The target was a HAD hydrolase family protein from the Terrabacteria group.

Target sequence: MSQLKLHNPGRVALLATDVDGVLTDGGMYFGPHGQAMKRFDVKDGYGLKMLQRSGVPVAWITADDSAITRARAEALRIDVVRNGVAEKLEALIQVARQLDCGMDAVVYMGDDLNDLPVCGKVGSFVAVADAVEQVHRVADAVTSAPGGYGAVRQVCEAIIEHNRRFG

Starting minibinder sequence: MSKELILVLLHYEIYGVDPKTGKLVLLDEDPVHETYANPEELIKYVEEFVAIVKKDYKGTKGKLIITVTMLADGKTDVYTFPLDN

Predicted complex (target, then binder):
């Protein structure tokens, strides 16, 4: 079992993630009136709750603006949600300010090209196993699990372990 | 070539015994929609999650209940796992 190593210089104070392709498998399940559902992984939801109980807030930053994503965020009591985001770095900076969190205390999870502007601006940029190659090349760490299949759970565990080093 | 996916609602509930009253108290729950290619994949997924919960709740008397509801016809299976083994 490989252990995910985070590069944050101190305690991680925020986990920020994309949703589609990170918390979900990236699948689109359409009905006659648009997207009808998204598949989320129960292990990720459980991991996010565990991380929140350890004192680390969670933010979702997503181009998606669906009621589905908002409903899942409410069910998990996600601390900050930014839907319909065109510029993820700018939104993340605003979230970090809102939470009085330095960018070096942020872990960000991404999978695709629109996540690239965040790389180099946070303490750790983590790619999911099935992220596009361009994201893999610049990520600080890569999960062994793909998006929607436990990747977020792995990062939650890694943050908790990382933070034990800092008391 | 054509792959039939099984669409379910998977709902877990974690109960602990309150040491003051001896009664079960709900500690955590989450319902999620899941898809699986076949029943063997679903069983493996459930077993992996059960192992995670048992590790995290080691030393807690109680139970984990996992309810799986087939969205196509509403058929429901319920699995119960003790936590203090």
């Amino acid at each position: 079992m490989s252990q995910l190593k985070l590069h944050n210089p101190g305690r991680v104070a925020l986990l920020a993630t994309d949703v589609d392709g990170v918390l979900t498998d990236g699948g689109m399940y359409f009905g006659p009136h648009g997207q009808a559902m998204k598949r989320f992984d129960v292990k990720d939801g459980y991991g996010l709750k565990m991380l929140q109980r350890s004192g680390v807030p969670v933010a979702w930053i997503t181009a998606d603006d669906s009621a589905i994503t908002r409903a899942r965020a409410e069910a998990l009591r996600i601390d900050v949600v930014r839907n319909g985001v065109a510029e993820k770095l700018e939104a993340l900076i605003q979230v970090a300010r809102q939470l009085d969190c330095g960018m070096d205390a942020v872990v960000y999870m991404g999978d695709d090209l629109n996540d690239l502007p965040v790389c180099g601006k946070v303490g750790s940029f983590v790619a999911v196993a099935d992220a596009v190659e361009q994201v893999h090349r610049v990520a600080d760490a890569v999960t062994s699990a793909p998006g929607g299949y436990g990747a977020v759970r792995q990062v939650c565990e890694a943050i908790i372990e990382h933070n034990r080093r800092f008391g | 070539m054509s792959k039939e996916l099984i669409l379910v609602l998977l709902h877990y509930e974690i109960y602990g015994v309150d040491p003051k009253t001896g009664k079960l108290v709900l500690l955590d729950e989450d319902p999620v929609h899941e898809t699986y290619a076949n029943p063997e994949e679903l069983i493996k997924y459930v077993e992996e999650f059960v192992a995670i919960v048992k590790k995290d709740y080691k030393g807690t008397k109680g139970k984990l209940i996992i309810t799986v509801t087939m969205l196509a016809d509403g058929k429901t299976d319920v699995y119960t796992f003790p936590l203090d083994n």

All structures and binding effects described here were computed rather than measured, and would need confirming by experiment.

The first round edited the binder from Y to L at position 12, E to K at position 34, T to E at position 35 and I to V at position 52. In silico, these edits lowered affinity for the target. The binder's Y12 and I52 had both rested against target Y46, and its E34 had formed a salt bridge with target R39. The variant could not be placed reliably, so smaller side chains and a reversed charge were only plausible causes. The starting design remained the parent sequence, the one on which further edits were made.

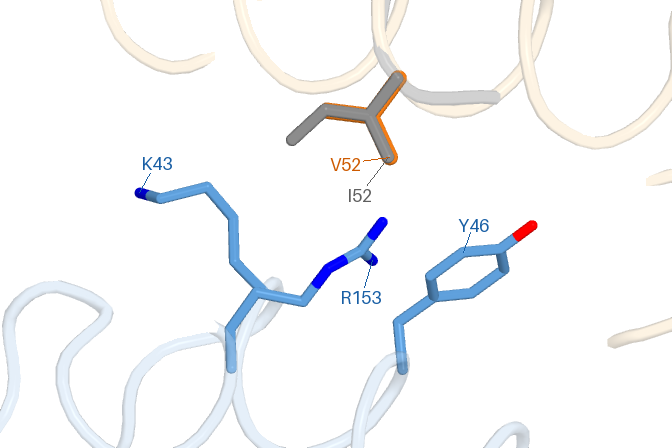
I to V at binder position 52, laid onto the parent's pose, with the old side chain in gray, the new one in orange and target K43, Y46 and R153 in blue. Each close-up shows one of several predicted models, with close polar atoms joined by dashes; the text goes by what most predictions agree on, which may be fewer bonds.

In the second round, predicted affinity for the variant with L to Q at position 7 went down. The leucine, on the binder's first strand, had lain against target M37. No dependable pose emerged, but a polar amide probably made a poorer partner for methionine. The edit was dropped.

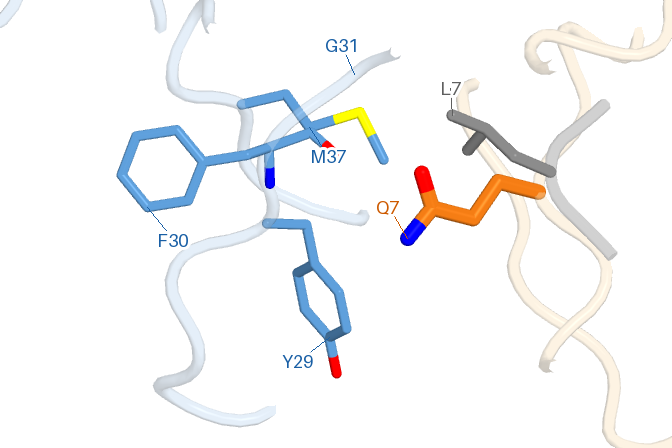
L to Q at binder position 7, with target Y29, F30, G31 and M37.

The third round combined Y to I at position 12, H to D at position 33, Y to L at position 45 and F to V at position 49. Modelled binding deteriorated, and the parent sequence stood. The binder's Y12, Y45 and F49 had all met target V42, while its H33 had touched target M37. Removing these rings may have left too little nonpolar surface, although the uncertain pose allowed no firm explanation.

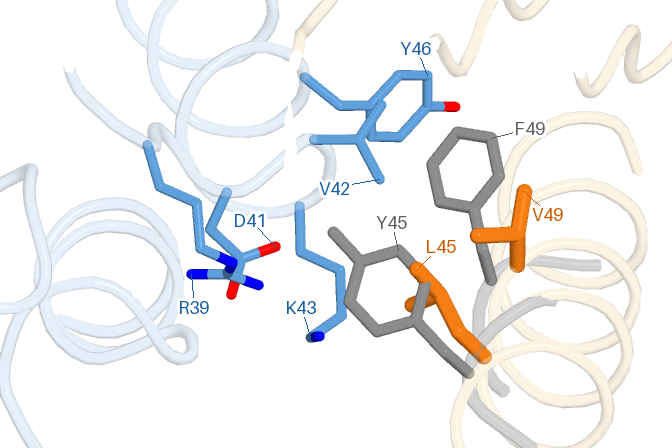
Y to L at binder position 45 and F to V at position 49, overlaid on the parent's pose beside target D41, V42, K43 and Y46.

The fourth round changed L to Q at position 42. In silico, this greatly raised affinity, and the variant became the parent sequence. Neither side chain, on the binder's first helix, made steady contact with the target. Elsewhere, binder L7 gained packing against target Y29, and binder V32 against target F40 and R72. The edit may have altered how the helix and strands settled together, but the contacts offered no direct explanation.

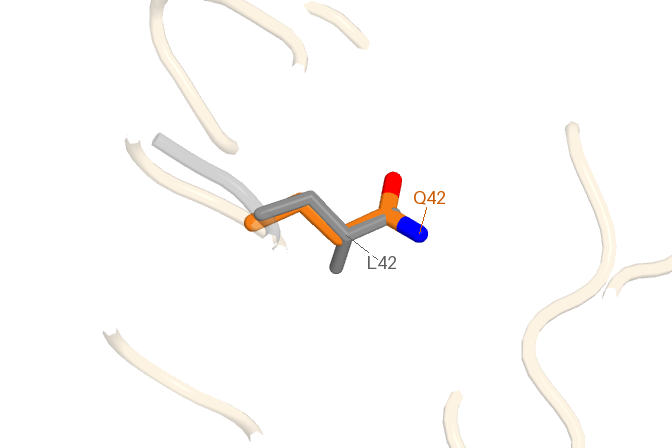
L to Q at binder position 42, with no target residue near enough to draw.

Predicted affinity for the fifth round's variant, D to A at position 28, fell sharply. The aspartate, on the binder's second strand, had formed a salt bridge with target K49, which alanine cannot do. The variant's placement was unreliable, but this lone edit suggested that the charge pair was an important anchor. The aspartate was retained.

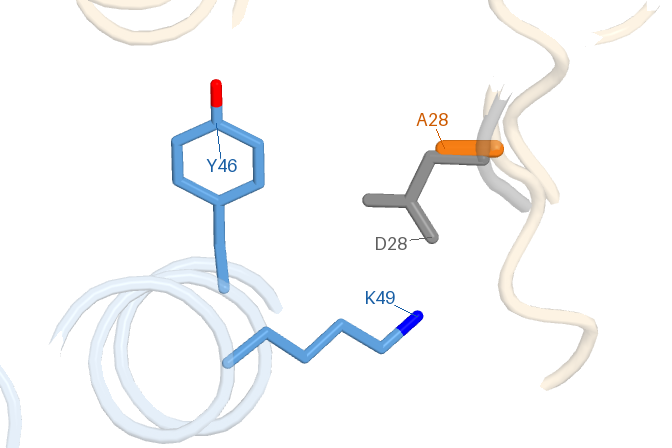
D to A at binder position 28, laid onto the parent's pose near target Y46 and K49.

After L to I at position 10 and E to K at position 29 in the sixth round, computed binding deteriorated severely, and neither edit was kept. Binder L10 had touched target V42, and binder E29 had made a backbone hydrogen bond to target K49. With no trustworthy pose, either repulsion between the lysines or a poor fit of the β-branched isoleucine remained possible.

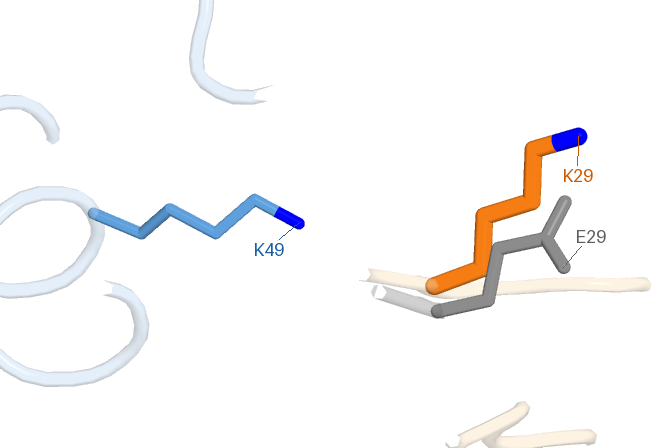
E to K at binder position 29, with target K49.

The seventh round paired Y to I at position 12 with F to M at position 49. In silico, the pair greatly lowered affinity and was discarded. Both original rings had lain against target V42 and Y46. The replacements were still hydrophobic, yet yielded no convincing complex, suggesting that this patch depended on shape or aromatic character as well.

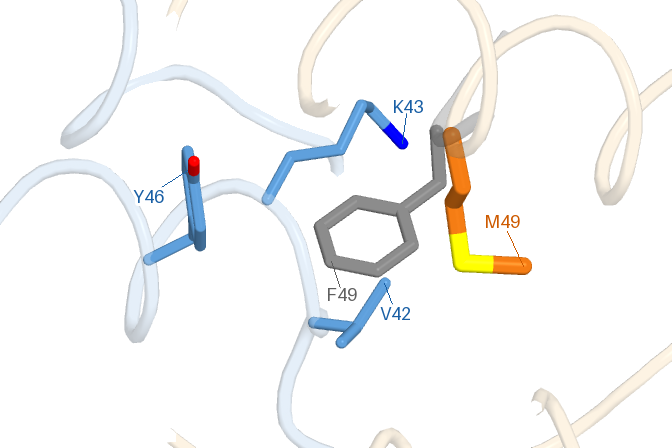
F to M at binder position 49, overlaid on the parent's pose with target V42, K43 and Y46.

The eighth round introduced K to R at position 3, Y to F at position 12, F to L at position 49 and I to A at position 52. Predicted affinity went down steeply, leaving the parent sequence in place. Binder K3 had made no lasting contact, whereas the other three residues had gathered around target Y46. Thinning that cluster was a likely cause, though the variant's position on the target was unresolved.

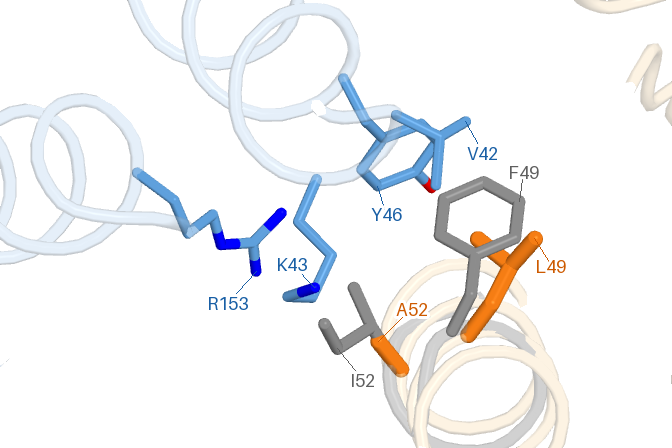
F to L at binder position 49 and I to A at position 52, laid onto the parent's pose with target V42, K43, Y46 and R153.

The ninth round tried L to W at position 5, Y to W at position 12, E to R at position 29 and Y to L at position 57. Modelled binding deteriorated, and the set was dropped. Binder W5 lost the leucine's contact with target Y29, and binder W12 met target Y46 and K49 but left target V42. Binder R29 kept the backbone hydrogen bond to target K49, while position 57 still only grazed target Y46. The losses, or the added positive charge, apparently outweighed gains that included a salt bridge from binder D56 to target R53.

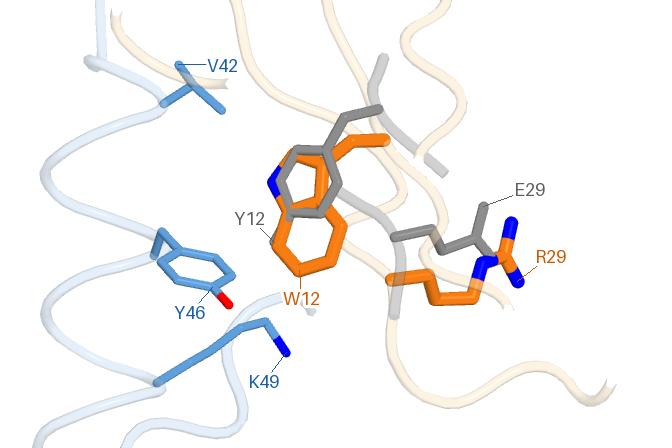
Y to W at binder position 12 and E to R at position 29, with target V42, Y46 and K49.

The tenth round comprised L to P at position 27, H to M at position 33, F to L at position 49 and D to E at position 56. In silico, these edits lowered affinity by a wide margin, and none was retained. Binder H33 had shared a backbone hydrogen bond with target F40, and binder F49 and D56 had both engaged target Y46. No reliable pose was found. Proline may have distorted the second strand, or the helix edits may have loosened the hold on that tyrosine.

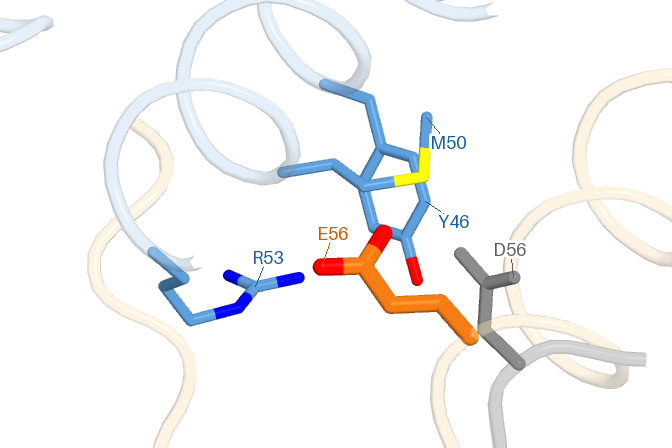
D to E at binder position 56, overlaid on the parent's pose with target Y46, M50 and R53.

In the eleventh round, predicted affinity for the variant with H to Y at position 33 and E to Q at position 34 went up, making it the parent sequence. In the preceding parent, binder E34 had sat near the like charge of target D41. Neutral Q34 hydrogen-bonded to the backbone of target F40 and rested against target V42. Binder Y33 kept contact with target M37 but lost the histidine's backbone bond. Relief of repulsion was a reasonable explanation, although neither edit was tested alone.

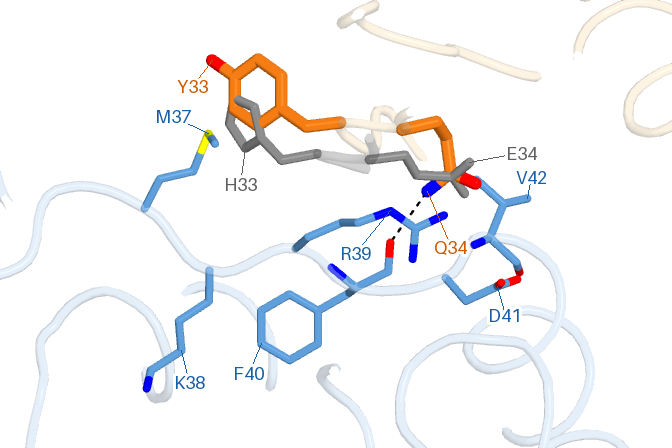
H to Y at binder position 33 and E to Q at position 34, with target M37 through V42.

The twelfth round brought T to S at position 35, I to K at position 52, V to I at position 53 and D to E at position 56. Computed binding deteriorated greatly, so the edits were set aside. Binder T35 had hydrogen-bonded to target R39, and the three helix residues had all touched target Y46. Because binder I52 also lay against target K43 and R153, a lysine there may have been repelled, but the pose was too uncertain to tell.

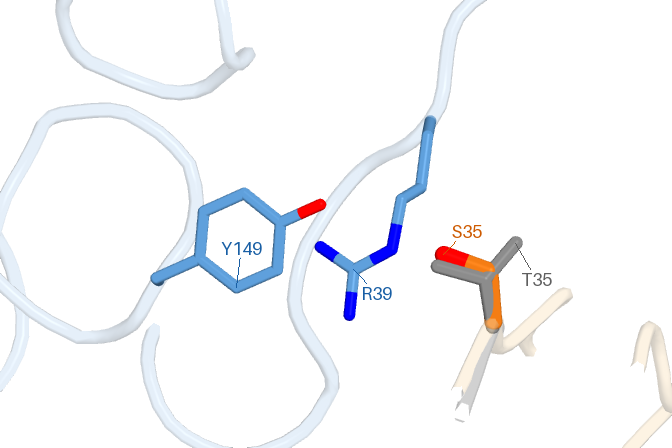
T to S at binder position 35, laid onto the parent's pose near target R39 and Y149.

In the thirteenth round, L to I at position 7 and D to T at position 77 did not appreciably alter affinity in silico. Neither strand position held a steady target contact in this parent or in the variant, consistent with the neutral result. The parent sequence was unchanged.

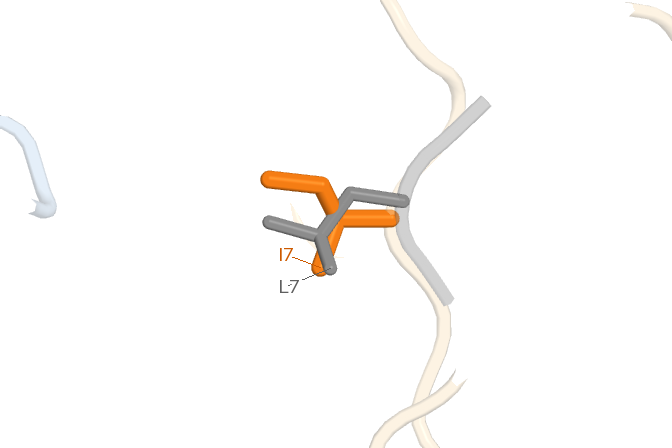
L to I at binder position 7, with no target residue within drawing range.

The fourteenth round combined I to L at position 6, Y to W at position 15, A to K at position 37 and Y to K at position 45. Predicted affinity went up, and all four were carried forward. Of the original residues, only binder Y45 had engaged the target, packing and hydrogen-bonding along target D41, V42 and K43. The lysine gave up those contacts and sat near the like charge of target K43, so local chemistry did not explain the gain. Binder Q34, however, acquired hydrogen bonds to target R39 and the backbone of target V42, perhaps reflecting a better-seated second strand.

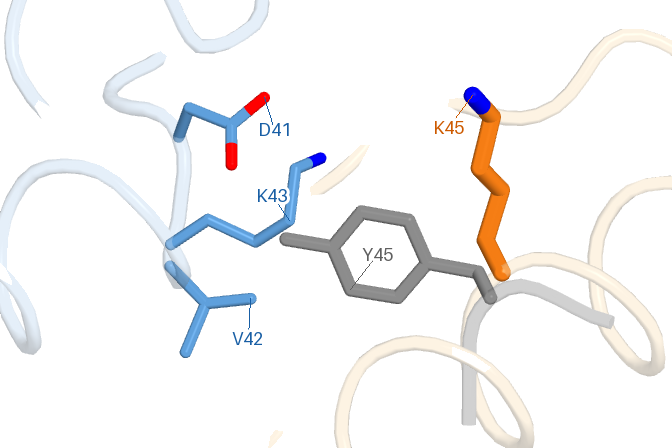
Y to K at binder position 45, with target D41, V42 and K43.

After F to W at position 49 in the fifteenth round, modelled binding deteriorated. The tryptophan still met target V42 and Y46 and also reached target K43, but binder Y12 lost its packing against target Y46 and its hydrogen bond to target K49. The larger ring seemed to disturb its neighbour, and phenylalanine was retained.

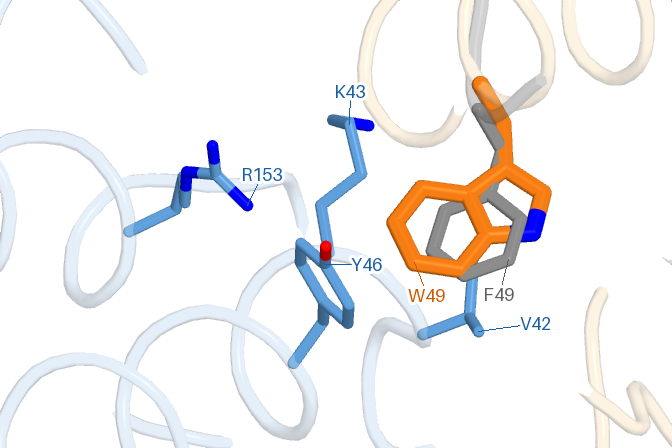
F to W at binder position 49, with target V42, K43, Y46 and R153.

The sixteenth round introduced L to A at position 27, E to D at position 29, Y to E at position 33 and L to I at position 64. In silico, these edits raised affinity, giving a new parent sequence. Binder D29 preserved the backbone hydrogen bond to target K49, binder E33 still lay against target M37, and the other two positions made no steady contact. The contacts therefore did not account for the improvement, although extra negative charge may have suited this largely basic surface.

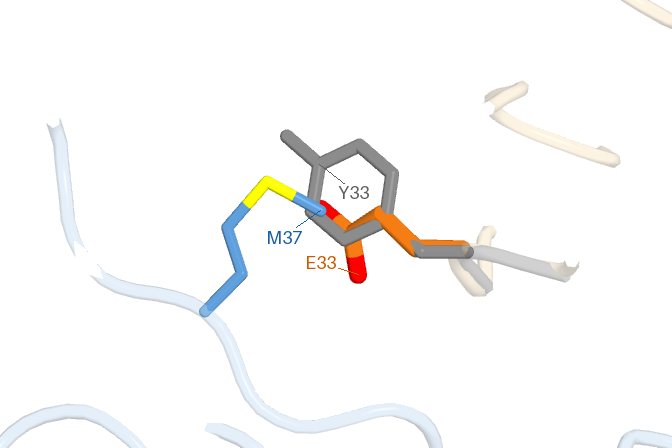
Y to E at binder position 33, with target M37.

Predicted affinity for the seventeenth round's variant, D to W at position 30, fell sharply, and the edit was discarded. The aspartate had formed a salt bridge with target R72. The variant could not be positioned with confidence, and the lost charge, the added bulk or both may have been responsible.

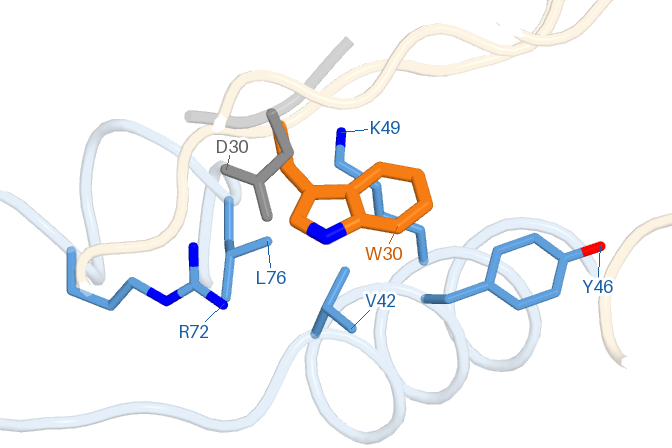
D to W at binder position 30, with target V42, Y46, K49, R72 and L76.

The best design overall came from the sixteenth round and also carried the fourth, eleventh and fourteenth rounds' edits, with position 33 changed a second time. It was predicted to bind far better than the starting design, through a confidently modelled interface.

Final sequence: MSKELLLVLLHYEIWGVDPKTGKLVLADDDPVEQTYKNPEEQIKKVEEFVAIVKKDYKGTKGKIIITVTMLADGKTDVYTFPLDN

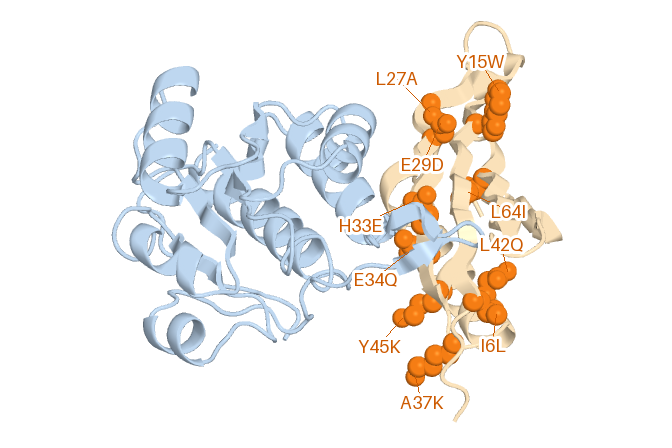
The whole final complex, with the target in pale blue, the binder in pale orange and side chains that differ from the start as orange spheres.

Taken together, the predictions favored a binder that covered target V42 and Y46 with closely fitted nonpolar side chains. Binder Y12 and F49 lay against both, while binder I14, I52, V53 and D56 surrounded the target tyrosine. Around this patch, the predictions favored acidic partners for the target's basic residues, with binder D28, D30 and D56 paired with target K49, R72 and R53, respectively. Single edits supported the first two pairs. Along the second strand, the preferred design placed nonpolar V32 against target F40, V42 and R72, and used neutral Q34 and T35 for hydrogen bonds to target R39, with the glutamine also reaching the target backbone. Glutamine was favored over leucine at binder position 42, despite making no steady contact itself.

The predictions argued against removing the aspartate at binder position 28 or 30, placing glutamine at position 7, or enlarging F49 to tryptophan. Every variant that altered binder Y12, I52 or D56, or made F49 smaller, also fared worse, although these edits always came with others and their individual costs remained uncertain.